Improving a Minibinder One Mutation at a Time

The target is maestro heat-like repeat-containing protein family member 2B, from Palaeognathae; the sequence may cover one domain of it.

Target sequence: MVSVVSRCAESHFQLALSLVKEFTGTLKRKKSKARRTRATRAALLVMYGRMALRAPREQLLARVERDVVANVLQLYREGCQDAQLKLSLVQSVTEISLAIQAAGAGPRFELCCKRELLQTLLEVIQEEPQESPVHPRALVAMQQLSKLKPRLSREENRHLLAQCCQGIGRRRWLLHAHR

Starting binder, the first working design: DIEELEKILEKMEKELKKLKKKLKKVIKNDDDEDLAAEFIKRFMKYGDLFEEAKELAEKIEKKQ

In silico complex, binder last:
């Protein structure tokens, strides 16, 4: 028996996702206005993260790759990648990762785009100047994302940590990454 | 409790209509950061109503 909670959550998540996707679509048509759409792109990144946290478990796992992560990455790549857009990206990735964990994905769900997301977060760390407030938040996002399947090899994990330390400055951020 | 859930669903429908109208304005005025911020704020209100409906629906299921 499908519960009242499950049916309510499914219908309203679908409506919310359709609105946010429609909003995203308008930005794709305005490719020459990346600087003018900065606040809008940051808002959309935040909204995708919040929708993921609220999504019904099965709908999230079925849709997160194409309808959430692909749009988040595209919004970031096509936007003006200043510190505020990076903070919004990092917040969105953290929330998406937490939502997938909360959905109880277990061994059956693997995030195909995990390595692409990790690489994007490394680029954020490398691009931001030393002592940027973006760095600690990007590390949290990487930590949460790393908990998802597929698991990285031992060597991949070492390289990820080394690149994070190099981008952040050795001593201050090693304590954060160690957690 | 069922009547209260129906009231919340009605509020959600009203908020959805406001969201659709606001989205049209944001699309039309694509460089207006204040309109985008207002859309975000209203979208978060819709999310809060959703959580309230979810909690009440869970309560109704426990009684059955």
């Amino acid at each position: 028996m499908v519960s009242v909670v499950s049916r309510c959550a499914e219908s309203h998540f679908q409506l919310a996702l359709s609105l946010v996707k429609e909003f995203t679509g308008t930005l794709k048509r305005k490719k020459s206005k990346a600087r003018r759409t900065r606040a809008t792109r940051a808002a959309l990144l935040v909204m995708y993260g919040r929708m993921a946290l609220r999504a019904p478990r099965e709908q999230l796992l079925a849709r997160v790759e194409r309808d959430v992560v692909a749009n988040v990455l595209q919004l970031y790549r096509e936007g003006c990648q200043d510190a505020q857009l990076k903070l919004s990206l990092v917040q969105s990735v953290t929330e998406i990762s937490l939502a997938i964990q909360a959905a109880g994905a277990g061994p059956r769900f693997e995030l195909c785009c995990k390595r692409e997301l990790l690489q994007t977060l490394l680029e954020v760390i490398q691009e931001e100047p030393q002592e940027s407030p973006v760095h600690p938040r990007a590390l949290v996002a990487m930590q949460q994302l790393s908990k998802l399947k597929p698991r990285l090899s031992r060597e991949e994990n070492r390289h990820l940590l080394a690149q994070c330390c190099q981008g952040i400055g050795r001593r201050r951020w090693l304590l954060h990454a160690h957690r | 409790d069922i009547e209260e859930l129906e009231k919340i669903l009605e509020k959600m429908e009203k908020e959805l209509k406001k969201l659709k109208k606001k989205l049209k304005k944001v699309i039309k005025n694509d460089d207006d950061e204040d309109l985008a911020a207002e859309f975000i704020k209203r979208f978060m209100k819709y999310g809060d109503l959703f959580e309230e409906a979810k909690e009440l629906a869970e309560k109704i299921e426990k009684k059955q």

Every structure and every binding outcome described here is computed, not measured in a laboratory.

1. If the binder undergoes E51→Q, its complex with the target is predicted to form more readily than the working design's. Position 51 lies in the binder's second helix. In the starting design the modelled placement is too uncertain to say what E51 touches; in the mutant, Q51 rests against the target's R54. Losing a negative charge beside an arginine would not normally be expected to help, so this contact leaves the gain unexplained. The mutation is kept, and Q51 joins the working design.

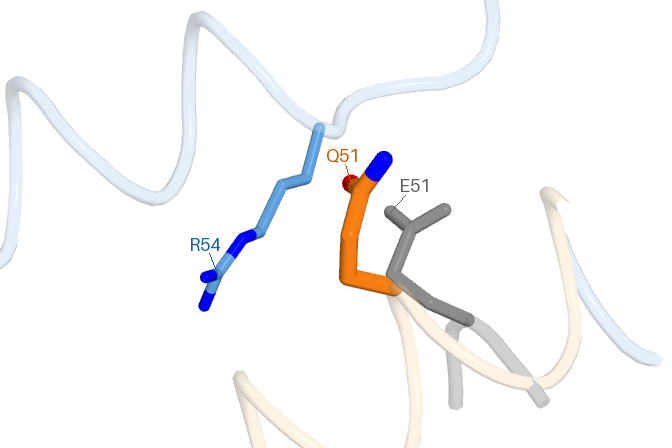
E51→Q beside the target's R54, with the old side chain in gray, the new one in orange and the target's residue in blue. The close-ups each come from a single predicted structure, whose polar contacts are dashed; the text goes by what most predictions agree on, which may be fewer bonds.

2. Should the binder carry A36→Q, its predicted affinity for the target holds steady. A36, in helix 2, sits against the target's F23. Q36 keeps that contact and adds a hydrogen bond to the target's T40, while the binder's E33 loses its contact with the target's R36. The gain and the loss may roughly cancel, though that is only an inference. The working design keeps A36.

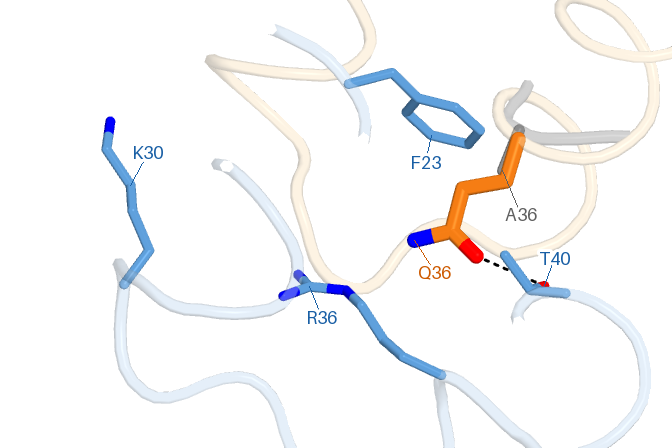
A36→Q in the modelled interface, near the target's F23, K30, R36 and T40.

3. With D31→W, this binder is predicted to grip the target worse. Position 31 is in the loop between the two helices, where D31 makes no lasting contact with the target. The mutant's modelled placement is unreliable, so there are no trustworthy new contacts to read. Perhaps a large aromatic ring suits this loop less well than a small charged side chain, but the model cannot show why. D31 stays.

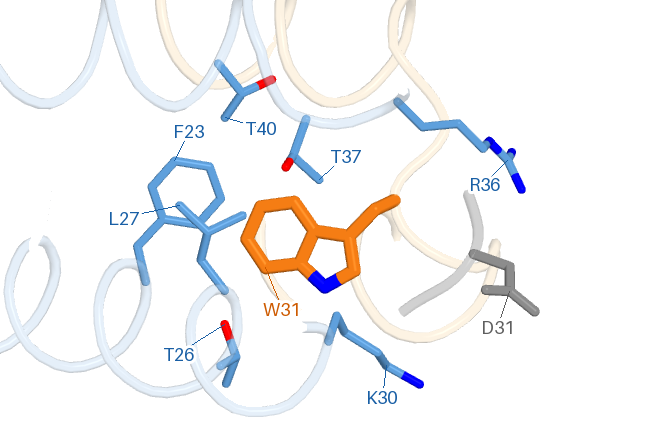
D31→W in the binder's loop, drawn with the target's F23, T26, L27, K30, R36, T37 and T40.

4. Computationally, the mutant carrying E61→K binds unfavorably compared with the working design. E61 is near the end of helix 2, against the target's V2, and K61 touches the same valine. Elsewhere the binder's I27 picks up a contact with the target's T26. V2 is nonpolar and offers neither charge a partner, so the contacts do not account for the loss. The working design retains E61.

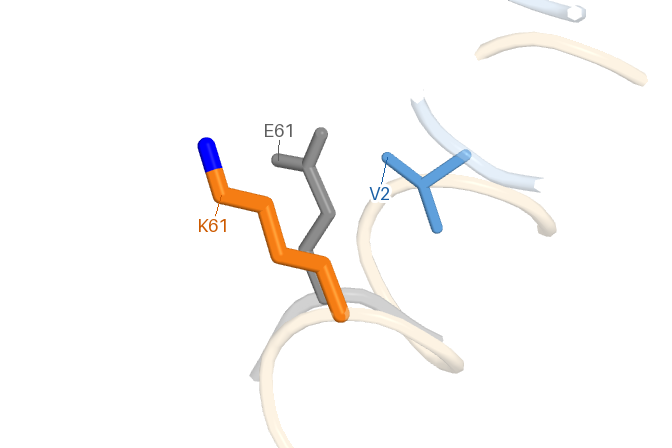
E61→K at the target's V2.

5. So here's the deal with the L9→F/F43→M/G47→L mutant: it is predicted to bind the target better. In helix 1, L9 has no lasting contact, whereas F9 reaches the target's V5, C8 and H12. In helix 2, F43 lies against the target's A16, V20, M47 and M51; M43 keeps V20 and M47, gives up the other two and adds L19. G47 offers only a backbone hydrogen bond to the target's R54; L47 preserves it and covers R50 and M51 as well. Around them, the binder's D31 forms a salt bridge with the target's K33, F39 meets L19 and M44 meets V46. Added nonpolar contact probably helps, but the three mutations arrive together, so none can claim the credit. All three are carried forward.

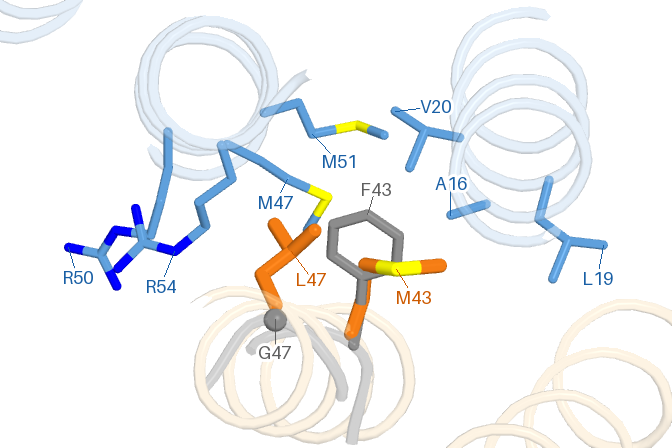
F43→M and G47→L in helix 2, facing the target's A16, L19, V20, M47, R50, M51 and R54.

6. If the binder undergoes M43→E, its complex with the target is predicted to form far less readily. M43 sits among the target's L19, V20 and M47. E43 still touches V20 and M47 but loses L19. New contacts appear elsewhere: the binder's L19 with the target's L19, I27 with T26, and a salt bridge from D31 to R36. They do not rescue the mutant. The likely reason is that a negative charge is poorly matched to these nonpolar neighbors. M43 remains.

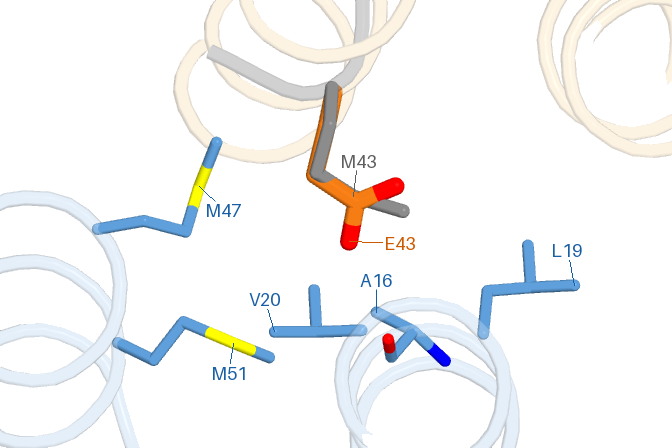
M43→E among the target's A16, L19, V20, M47 and M51.

7. Should the binder carry F39→Y, its predicted affinity for the target falls sharply. F39, in helix 2, lies against the target's L19 and F23. Y39 stays on F23, and its side chain hydrogen-bonds to the backbone of L19. The binder's Y46 also gains H12 and L47 gains R54, while D31 loses its salt bridge with K33. An added hydroxyl may be costly in such a nonpolar spot, even with a hydrogen bond to show for it. The working design keeps F39.

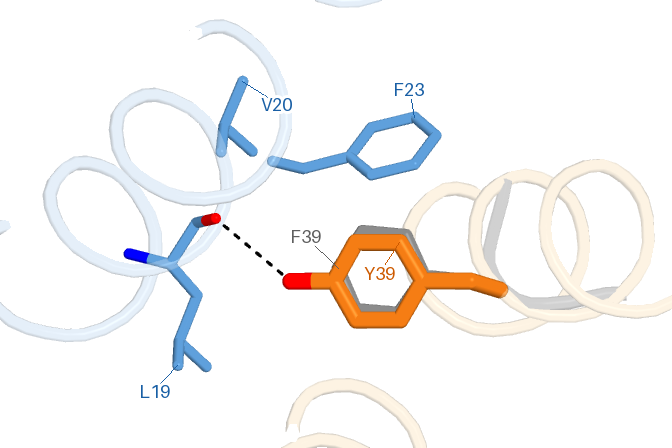
F39→Y at the target's L19, V20 and F23.

8. With K54→M, this binder is predicted to grip the target better. K54, in helix 2, only grazes the target's L53, R54 and A55. M54 instead settles against the target's A9. A plausible reason is that a nonpolar side chain suits this place better than a positive charge close to an arginine. The mutation is kept, so the working design now has M54.

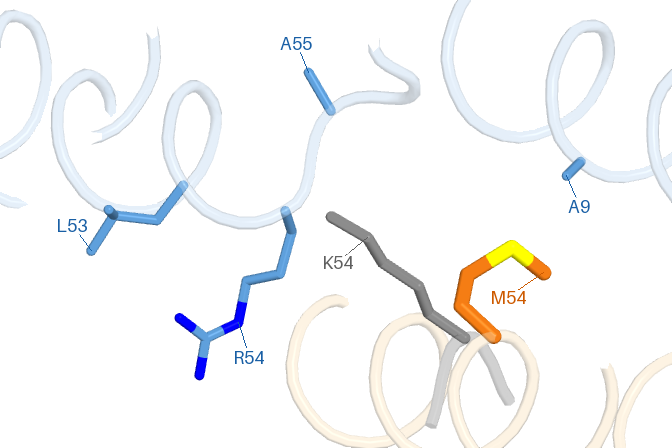
K54→M near the target's A9, L53, R54 and A55.

9. Computationally, the mutant carrying D30→P binds comparably to the working design. D30, in the loop, meets the target's K30 through a backbone hydrogen bond, direct side-chain contact and a salt bridge. P30 retains only the backbone hydrogen bond. Losing the charge pair makes little predicted difference, which suggests that it contributes little here. D30 stays in the working design.

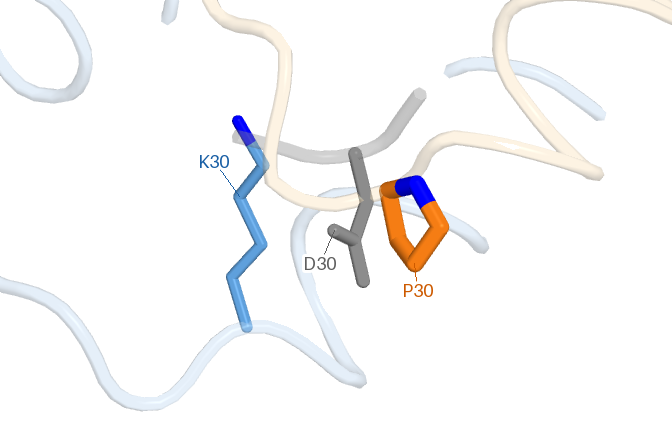
D30→P at the target's K30.

10. So here's the deal with the L16→I mutant: it is predicted to bind the target about the same. L16, in helix 1, touches the target's H12 and L15, while I16 shifts to the target's L19. Leucine and isoleucine are equally nonpolar and the same size, which may be why exchanging one set of contacts for another changes so little. L16 is retained.

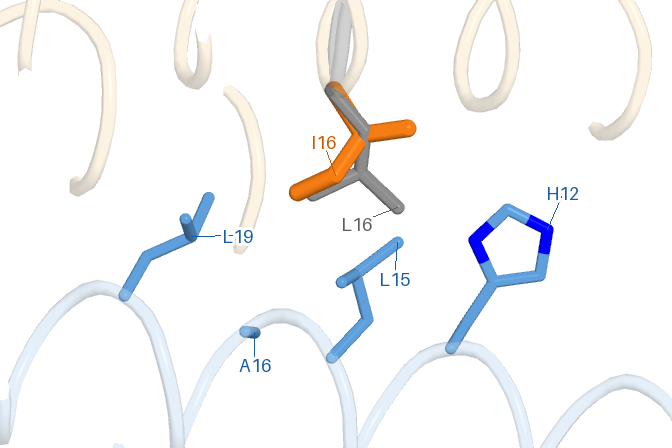
L16→I beside the target's H12, L15, A16 and L19.

11. If the binder undergoes A37→L, its complex with the target is predicted to form more readily. A37, in helix 2, has no lasting contact, but L37 is long enough to rest on the target's A39. Nearby, the binder's E33 side chain now hydrogen-bonds to the backbone of the target's A39 and T40, and I40 reaches L44. F39 loses L19 in exchange. The larger nonpolar side chain probably helps by filling space that alanine leaves open. L37 enters the working design.

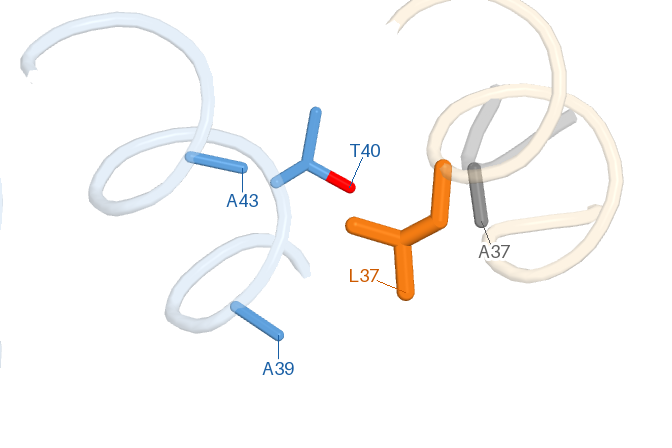
A37→L next to the target's A39, T40 and A43.

12. Should the binder carry D30→P, now tested on the updated working design, its predicted affinity for the target again holds steady. D30 has a backbone hydrogen bond to the target's K30 and lies against it; P30 makes only faint contact. The binder's F39 regains L19, while I27 loses T26. This agrees with the earlier test: the loop's hold on K30 seems to matter little. D30 is kept.

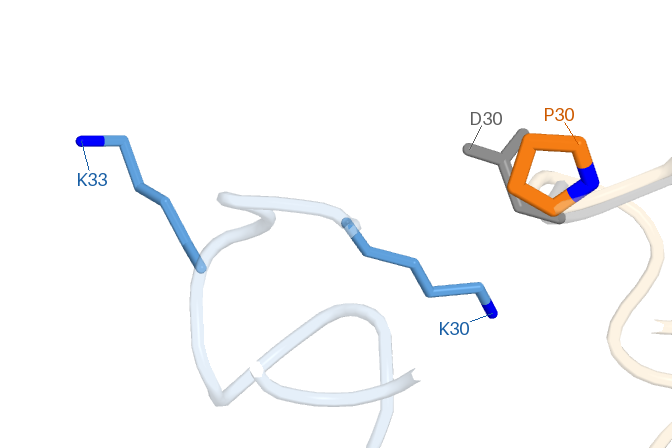
D30→P in the updated design, with the target's K30 and K33.

13. With K20→R/I27→K/E61→K, this binder is predicted to grip the target about the same. In helix 1, K20 touches the target's L15 and L19, and R20 keeps only L19. I27 rests on E22 and T26; K27 stays on T26 and forms a salt bridge with E22, a sensible pairing of opposite charges. In helix 2, K61 loses E61's contact with V2. Elsewhere the binder's F39 gains L19, Y46 gains H12 and L47 gains F13, but F9 loses H12, M43 loses L19 and E33 loses its hydrogen bond to the backbone of A39. E61→K alone was predicted to hurt, so something here may offset it, though the group cannot show what. None of the three is adopted.

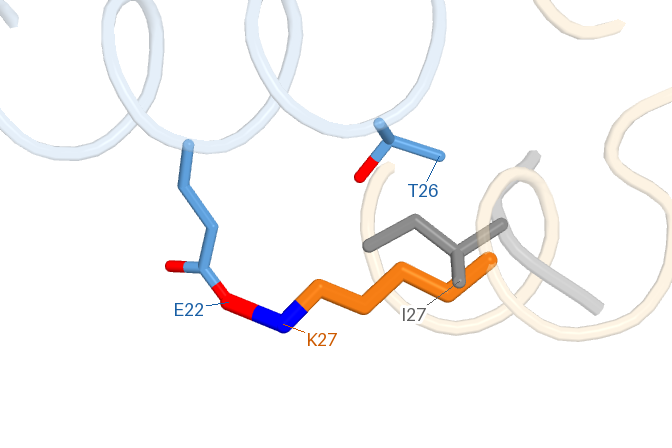
I27→K beside the target's E22 and T26.

14. Computationally, the mutant carrying F50→L binds comparably to the working design. F50, in helix 2, covers the target's A9, H12, F13 and P56, whereas the smaller L50 reaches only A9 and F13. Other binder residues make up some ground: E13 and Y46 touch H12, and M54 touches P56. L16 loses A16, and K20 loses L15. Either nonpolar side chain seems acceptable here. F50 stays.

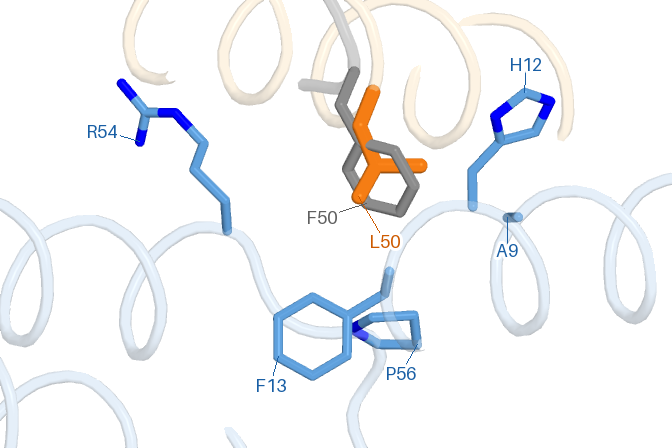
F50→L among the target's A9, H12, F13, R54 and P56.

15. So here's the deal with the E33→K mutant: it is predicted to bind the target about the same. E33, at the start of helix 2, hydrogen-bonds through its side chain to the backbone of the target's A39 and T40, and to T40's side chain. K33 merely grazes T40, and the binder's L37 loses A39. So much lost contact would suggest weaker binding, and the contacts do not explain why none is predicted. E33 is retained.

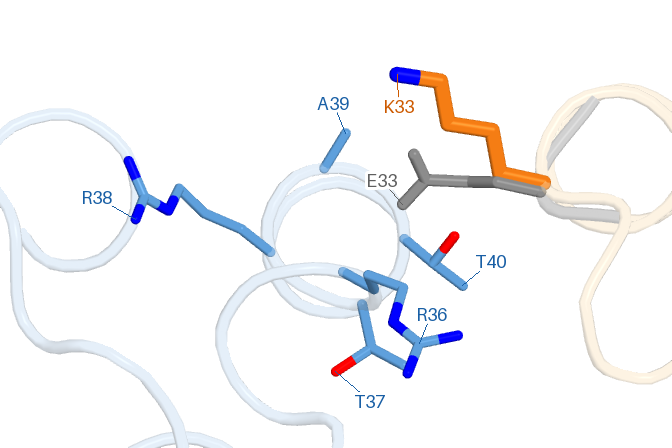
E33→K near the target's R36, T37, R38, A39 and T40.

16. If the binder undergoes L5→K/E33→G/M44→G, its complex with the target is predicted to form far less readily. K5, in helix 1, still touches the target's V5. In helix 2, G33 drops E33's hydrogen bonds and only skims R36 and T40, while G44 gives up M44's contact with V46 and leaves just a trace of those with M47 and R50. The binder's F9 loses H12, I40 loses M47 and Y46 loses its hydrogen bond to H12. Gains by F39 at L19, L47 at M47 and Q51 at R54 do not compensate. Glycine's missing side chains may contribute, but the mutations are not separated, so the blame is shared. All three are rejected.

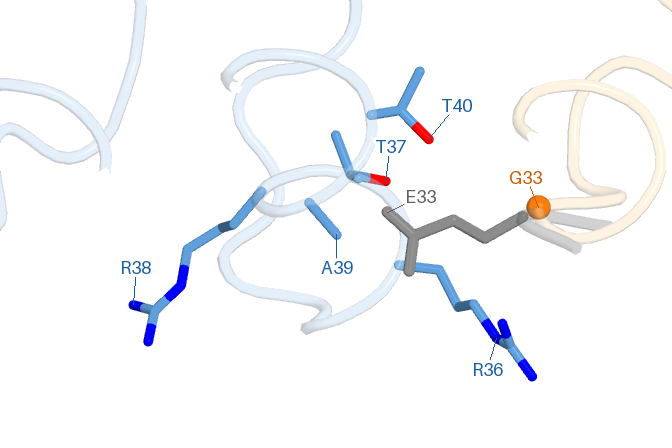
E33→G near the target's R36, T37, R38, A39 and T40.

17. Should the binder carry L23→T, its predicted affinity for the target falls. L23, in helix 1, lies against the target's L19, E22 and F23; T23 keeps only L19. The binder's F39 gains L19, but Y46 loses its hydrogen bond to H12. Threonine is smaller and more polar, which probably makes it a poorer partner for this largely nonpolar patch. L23 stays.

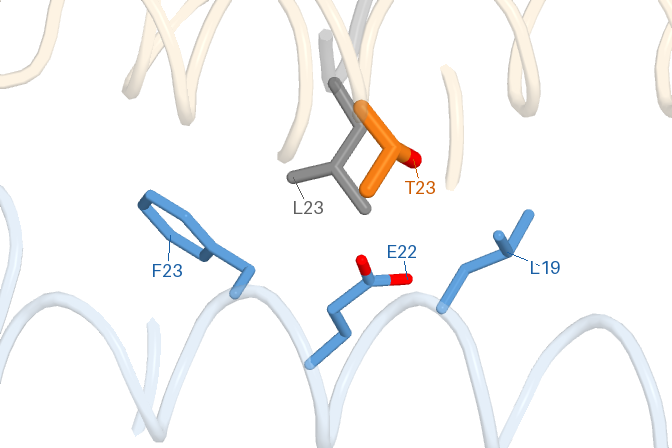
L23→T at the target's L19, E22 and F23.

The best design overall is therefore the one reached with A37→L. It carries E51→Q, L9→F, F43→M, G47→L, K54→M and A37→L, and its predicted binding is far better than the starting design's.

Final binder: DIEELEKIFEKMEKELKKLKKKLKKVIKNDDDEDLALEFIKRMMKYLDLFQEAMELAEKIEKKQ

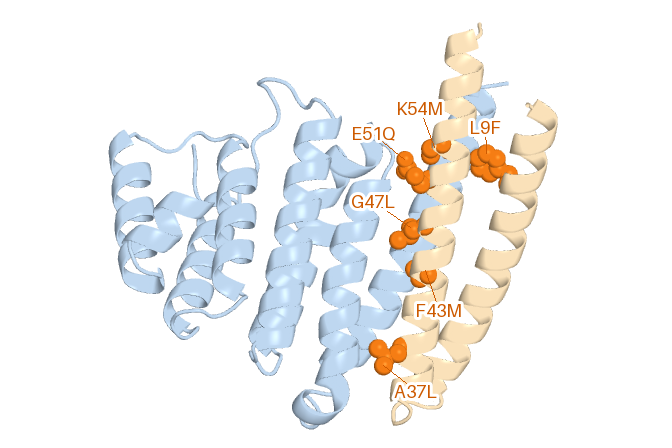
The whole modelled complex, with the target in pale blue, the binder in pale orange and the side chains that differ from the start as orange spheres.

What does this target want from a binder? The predictions favor two helices that present nonpolar side chains to the target's helices. In helix 2, position 39 wants phenylalanine without an added hydroxyl, and position 43 wants a nonpolar side chain, never a negative charge. Leucine at 37 and methionine at 54 are each favored on their own evidence. In helix 1, leucine at 23 is preferred to the smaller, more polar threonine. F9, M43 and L47 belong to a successful group, but their separate contributions remain unknown.

Some positions are more forgiving: leucine or isoleucine at 16, phenylalanine or leucine at 50, and aspartate or proline at 30 are predicted to do about equally well. Position 33 tolerates glutamate or lysine; glycine was tried only within a failing group. Glutamine at 51 is favored for reasons the contacts leave open. Avoid tryptophan at 31, and be wary of lysine at 61, which hurts alone but not in its group. The broad lesson is to match nonpolar surface with well-sized nonpolar side chains, and not to assume that an extra hydrogen bond or salt bridge will pay for a poor fit.